User: My target is the MTTase N-terminal domain of tRNA-2-methylthio-N(6)-dimethylallyladenosine synthase from Protochlamydia amoebophila: KKFFVKTYGCQMNELDSEIMIGQLENRGLTRSHDENDADLLIFNTCSIRDLAERKVMGKLGKLGLTKQSQAIIGVTGCMANAKKDSLFQKLPHIDFVLGTNNIHDLNHVLDEVLA

My starting nanobody is: QVQLVESGGGLVQAGGSLRLSCAVSGRTSRTKAMGWFRQAPGKEREFVATIYLRSGRTLYADSVKGRFTISRDTAKNMVFLQMNSLKIEDTALYYCAVADILWGEYLIDEEDFLYWGQGTQVTVSS

The two are predicted to dock like this:
């Protein structure tokens, strides 16, 4: 299976992305740089900025409109920690949300979505 | 449109058993987990148990461990709560809930669950 990680925002998000990439490769997944060629999509966001947040929400909305998509979609990072926001619940194809403090728990979440 | 219907509640003497059922309709493939919560009169709704539908992994509140068992029938979109060794303090309205999103490692908070049933009353008497 292939995975795609898109990182938004600050240097700390880049570190969290590298941690997640390592965990995914340890599970035998192969990184793809093409979101359309991946079975797992992770969008890692940093602290809220209007433009960056809107780009993430627009991307997720577009992916959610594709009913034929079989990809698993996760949102991680600071934006994911901003409460279980009603905006996230309006995007019908998000499979998991993992906050910055819980990046190391990615394997437990993957056991529930990849099994 | 997701709908949840709980059943199996009733009056039971302390030390007895009940089995609750929850049928889910209107959603077939995106549900990640189902849970049971309960609310006693004058108290906040509290977590009882969660089952992850793909793996079968379960989580329990400390107050019910060893006495309650959550299980699933994935073919029928049902979840069950077997309640043994019931205590007076188990008296509550029991709610079934569905999570379509895995929020973190453990789904134990009300906010983790998007859809809720109307509840079934369990009353434990001495």

How does it sit?

Advisor: All structures and outcomes here are computed, with each effect inferred by comparing predicted interfaces. Numbering is sequential along each chain, not an antibody scheme.

The binder's CDR3 lies along a target strand, with Leu102 and Gly104 making backbone hydrogen bonds and Ile101 and Trp103 touching target Phe96 and Phe88, respectively. Binder Arg30 and Lys32 form salt bridges with target Asp95, while CDR2 gathers around target Glu112.

User: Imagine the binder differs only by E105K. How does affinity compare?

Advisor: Predicted affinity is higher. Binder Glu105 sits near the like-charged target Asp105. Lysine still packs against target Asp105 and His108 and adds a backbone hydrogen bond to that aspartate. Relief of repulsion probably helps, and this variant becomes the parent sequence.

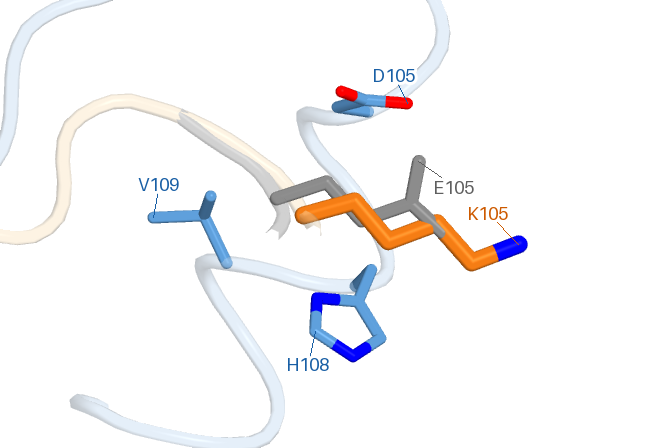
E105K beside target Asp105, His108 and Val109, with the old side chain gray, the new one orange and target residues blue. Dashes in these pictures mark polar contacts in a single prediction; the text goes by what most predictions agree on, which may be fewer bonds.

User: I can only afford variants that improve binding. Does Y52S/L114S qualify?

Advisor: No, predicted binding falls sharply, and no reliable pose emerges. In the parent sequence, binder Tyr52 rests on target Glu112 and binder Leu114 on target Phe88. Serine shrinks both side chains, and either loss could matter.

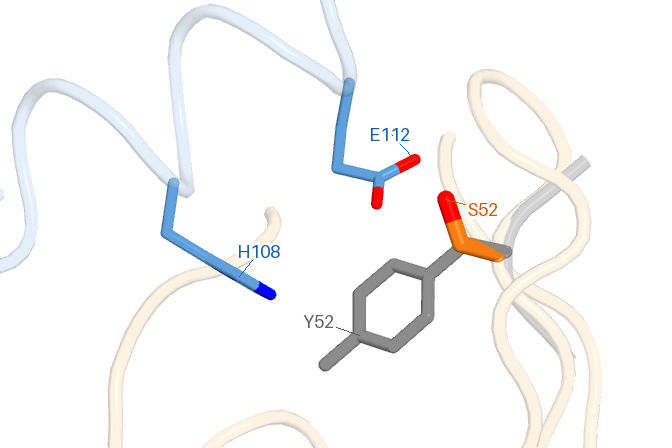
Y52S overlaid on the parent pose, near target His108 and Glu112.

User: Does R57V/I101V reduce affinity?

Advisor: Yes, the prediction is lower. Binder Arg57 gives up its salt bridge to target Glu112, while Val101 keeps target Phe88 and Phe96 and adds Ile94. The lost charge pair is a plausible cause, despite new CDR2 backbone hydrogen bonds, but the edits aren't separated.

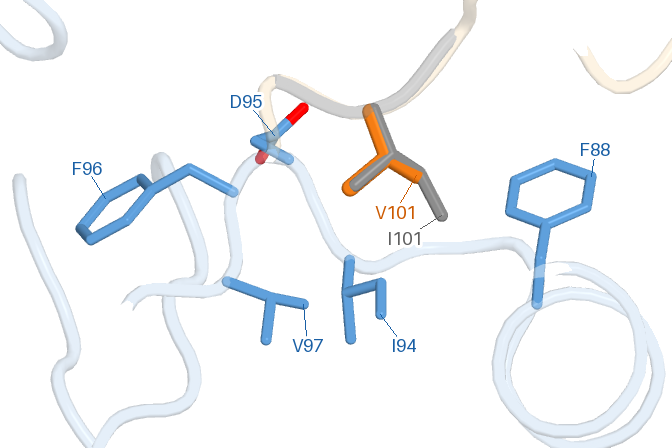
I101V among target Phe88, Ile94 and Phe96.

User: Should I worry about I101N?

Advisor: Yes, binding is predicted to be much worse, with no dependable placement. Binder Ile101 packs against target Phe88 and Phe96, oily rings that probably cannot satisfy a polar amide.

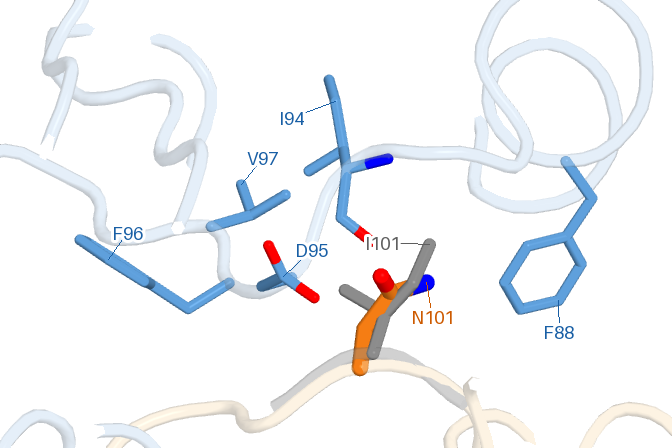
I101N overlaid on the parent pose, near target Phe88 and Phe96.

User: How would K32Y/R57Q/I101L compare with the parent sequence?

Advisor: Its modelled affinity is far lower. Binder Tyr32 trades a salt bridge with target Asp95 for a hydrogen bond, and Gln57 loses the bridge to target Glu112. Binder Leu101 leaves target Phe88, and binder Lys105 loses its contacts too. No single edit can be blamed.

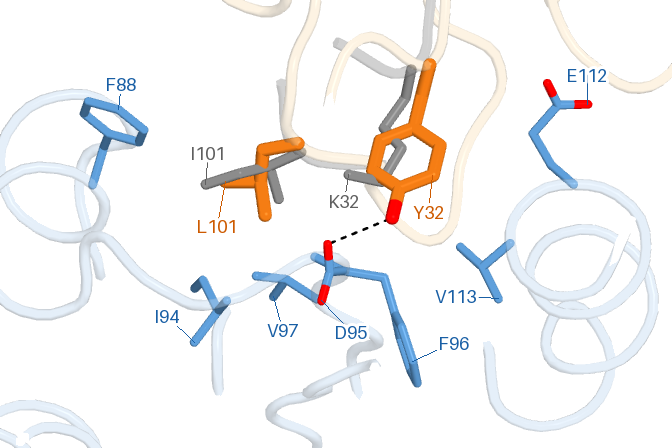
I101L and K32Y with target Phe88, Asp95, Phe96 and Val113.

User: Does I101M earn a place in my budget?

Advisor: No, expected binding goes down. Methionine keeps target Phe88 but exchanges Phe96 for Pro92 and Ile94, and binder Lys105 loses its hydrogen bond. Being hydrophobic seems insufficient here, and isoleucine's compact, branched shape may fit better.

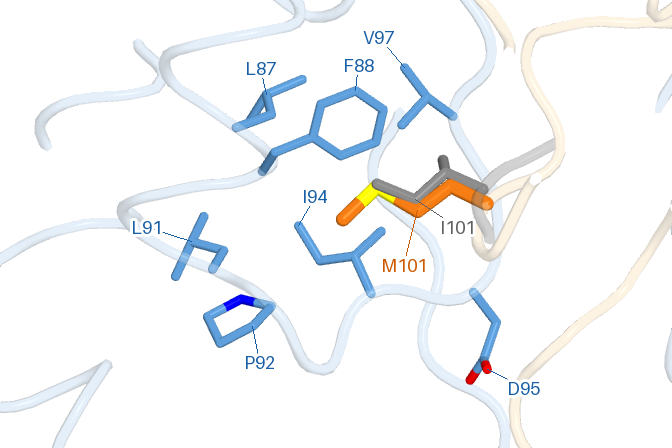
I101M near target Phe88, Pro92 and Ile94.

User: Does I101Y weaken binding?

Advisor: Yes, greatly, in the prediction. Tyrosine touches target Phe88 and Ile94 and hydrogen-bonds to the target's Leu91 backbone, but loses Phe96. Binder Trp103 also slips off target Leu87, suggesting that the bulky ring displaces the loop.

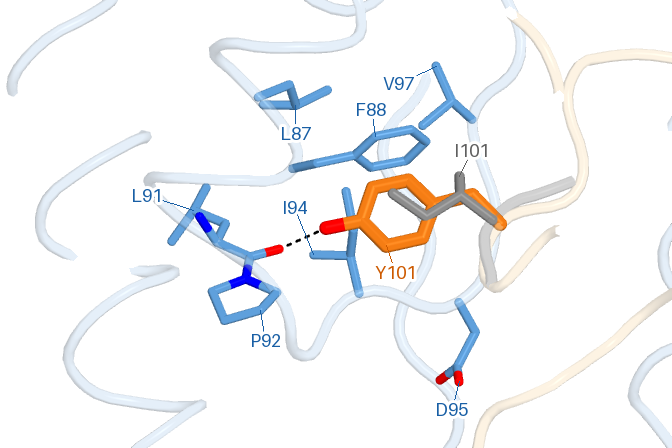
I101Y near target Phe88, Leu91 and Ile94.

User: Could G104R wreck binding?

Advisor: It could, as a large loss is predicted. Binder Gly104 only grazes target Val97, Leu98, Asn102, Asp105 and Val109. Arginine ends up near the positive target Lys84, and binder Trp103 loses target Leu87. Crowding and repulsion may outweigh a new salt bridge between binder Glu111 and that lysine.

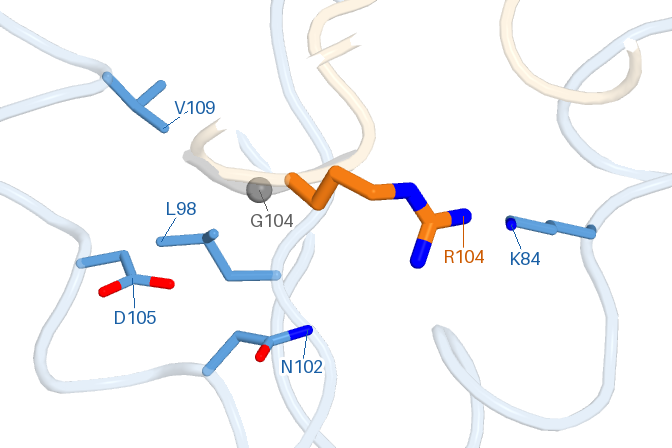
G104R with target Lys84, Leu98, Asn102, Asp105 and Val109.

User: Picture the parent sequence with Y52R/W103S. Where does affinity land?

Advisor: Far lower, by prediction, and without a trustworthy pose. Binder Trp103 spans target Lys84, Leu87, Phe88 and Val97, a surface serine cannot cover. The binder's Tyr52 ring also disappears from beside target Glu112, so the causes are entangled.

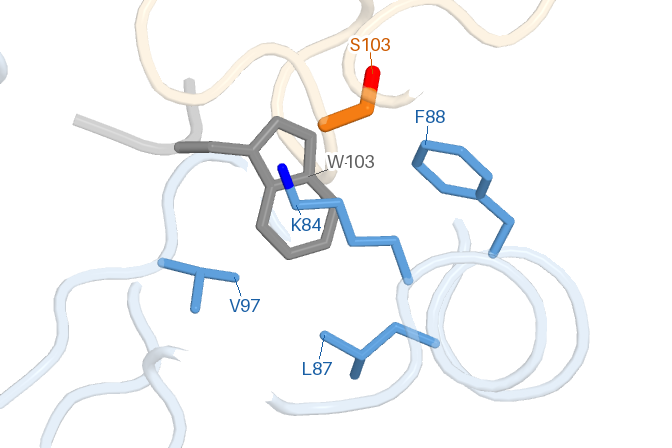
W103S overlaid on the parent pose, near target Lys84, Leu87, Phe88 and Val97.

User: Is L102E worth paying for?

Advisor: No, predicted binding drops steeply, and the binder has no convincing placement. Its Leu102 pairs backbones with target Asp95 and Val97 and packs on Phe96, Val109 and Glu112. Glutamate would probably bury a charge in a largely oily site flanked by acids.

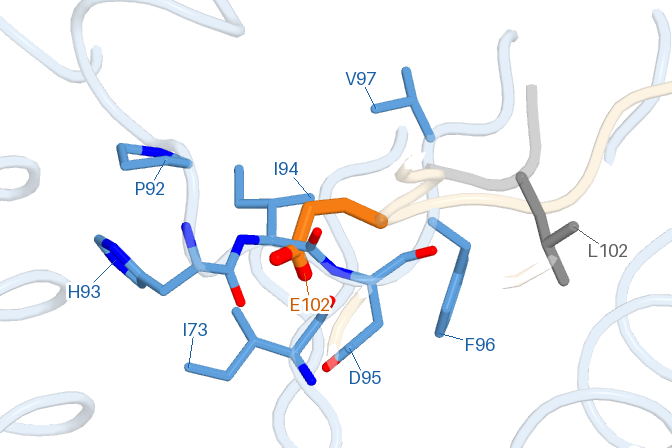
L102E overlaid on the parent pose, along target Asp95, Phe96 and Val97.

User: Does S55T/D100V lower affinity?

Advisor: No, it is predicted to raise it. Binder Thr55 keeps serine's hydrogen bond to target Glu112 and adds packing there. Binder Asp100 only brushes target Ile94 and Asp95, whereas valine packs on target Phe88. Binder Arg57 also gains a salt bridge to target Asp111. Either edit may help, and both enter the parent sequence.

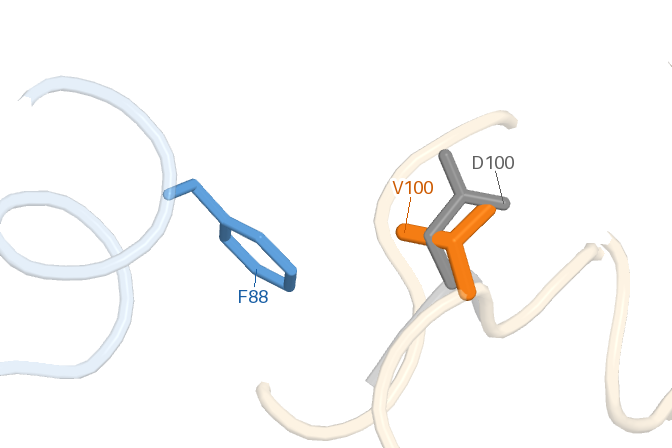
D100V beside target Phe88.

User: Should Y52F/I108T/L114S concern me?

Advisor: No, binding is expected to improve, so all three join the parent sequence. Binder Phe52 still packs on target Glu112, binder Ser114 still touches target Phe88, and binder position 108 makes no steady contact either way. Binder Tyr115 gains target Phe88, but binder Arg57 loses target His108 and Asp111, so the contacts don't clearly explain the gain. Serine being tolerated at 114 hints that losing the ring hurt Y52S/L114S.

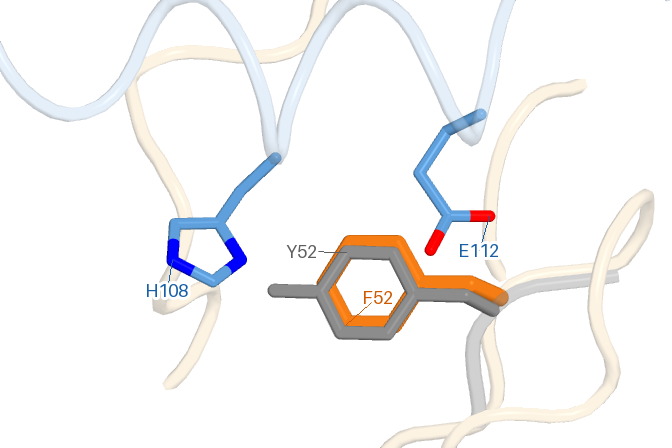
Y52F near target His108 and Glu112.

User: How would a version with K32L/I101S fare?

Advisor: Its computed affinity is much lower, with no credible pose. Leucine cannot keep binder Lys32's salt bridge to target Asp95, and serine offers little to target Phe88, Ile94 and Phe96. Both losses may contribute.

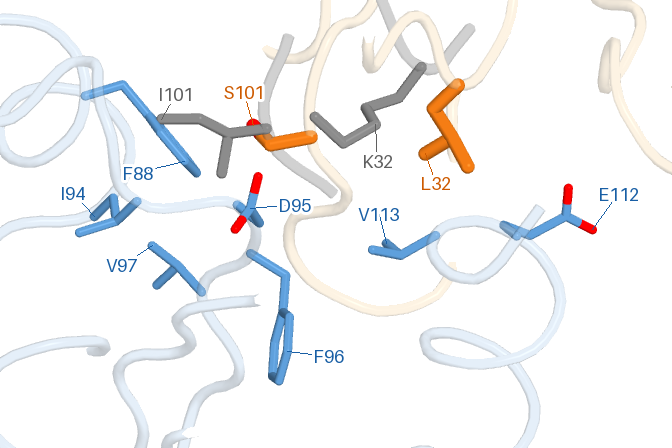
I101S and K32L with target Phe88, Ile94, Asp95 and Phe96.

User: Does W103V/K105E/S114Q qualify as an improvement?

Advisor: No, predicted binding declines heavily. Binder Val103 keeps only target Lys84, losing Leu87, Val97 and a backbone hydrogen bond to Asn102. Binder Glu105 again faces target Asp105, while Gln114 stays on target Phe88. Lost packing and renewed repulsion are both plausible causes.

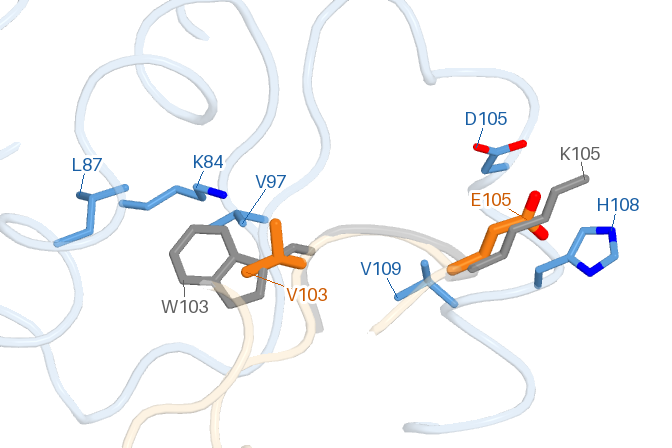
W103V and K105E with target Lys84, Leu87, Val97, Asp105 and His108.

User: Does M34T/K105E cost affinity?

Advisor: Yes, modelled affinity decreases. Binder position 34 has no steady target contact before or after. Binder Glu105 keeps the packing and backbone hydrogen bond but puts like charge beside target Asp105. That fits the E105K result, though an internal effect of M34T remains possible.

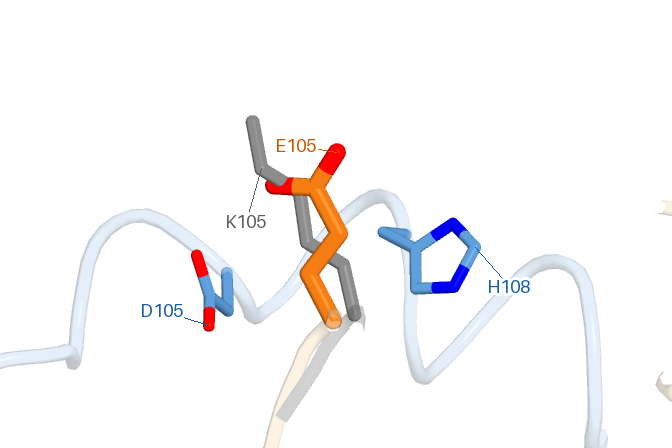
K105E beside target Asp105 and His108.

User: Is G104L/K105E/S114Q cause for worry?

Advisor: Yes, binding is predicted to worsen greatly. Binder Leu104 presses on target Leu98, Asn102, Asp105 and Val109, which glycine only skims, but binder Leu102 loses target Val109. Binder Glu105 leaves target Asp105 and His108 for a salt bridge with Lys84, and binder Gln114 keeps target Phe88. The loop may be pushed aside, though no edit is isolated.

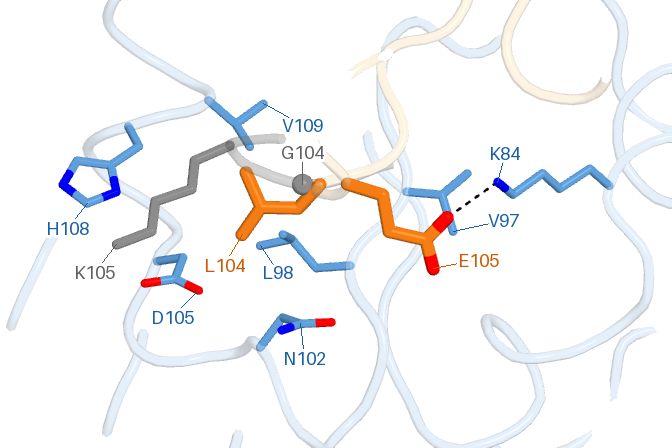
G104L and K105E with target Lys84, Leu98, Asn102, Asp105 and Val109.

User: Suppose the only difference is R54F/G104M. How does it compare?

Advisor: Predicted affinity is far lower. Binder Phe54 keeps target Glu112 and exchanges target Leu114 for Ala115. Binder Met104 fills the same spot as leucine, while binder Arg57, Val100 and Leu102 lose contacts with target Glu112, Phe88 and Val109, respectively. Crowding at 104 would fit every replacement tried there, but R54F may contribute.

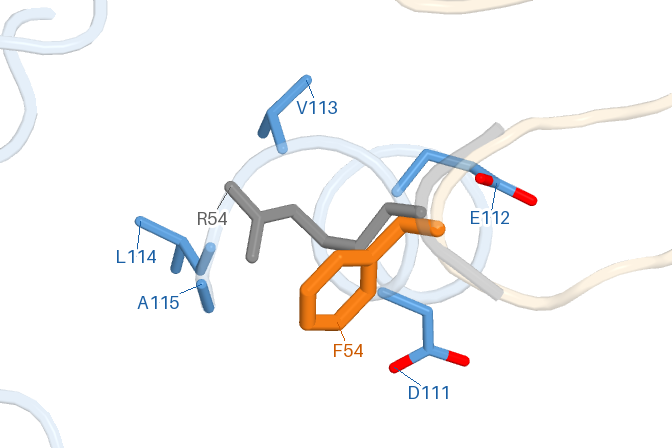
R54F near target Glu112, Leu114 and Ala115.

User: Which design comes out best, and what does this target want?

Advisor: The best carries Y52F/S55T/D100V/E105K/I108T/L114S and is predicted to bind far better than the start, with a confidently modelled interface: QVQLVESGGGLVQAGGSLRLSCAVSGRTSRTKAMGWFRQAPGKEREFVATIFLRTGRTLYADSVKGRFTISRDTAKNMVFLQMNSLKIEDTALYYCAVAVILWGKYLTDEEDFSYWGQGTQVTVSS

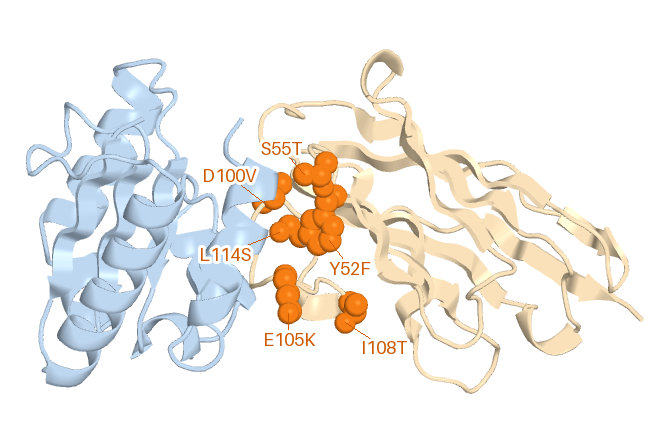
The final complex, with the target pale blue, the binder pale orange and side chains differing from the start as orange spheres.

The predictions favor a hydrophobic CDR3 paired with the target's strand. That means binder Ile101 against target Phe88, Ile94 and Phe96, Leu102 bonded to the target backbone at Asp95 and Val97, and a large side chain like Trp103 over target Leu87 and Val97. Binder Gly104 appears to need its small size.

Around this core, they favor positive side chains facing acids: binder Arg30 and Lys32 at target Asp95, Arg57 at target Glu112, and Lys105 at target Asp105. Of these, only Lys105 is tested alone. A ring at binder 52, threonine at 55 and valine at 100 also fit, on evidence from combined edits.

They disfavor polar or bulkier replacements at binder 101, acids at 102 or 105, shrinking 103 and enlarging 104, even when the new side chain adds contacts.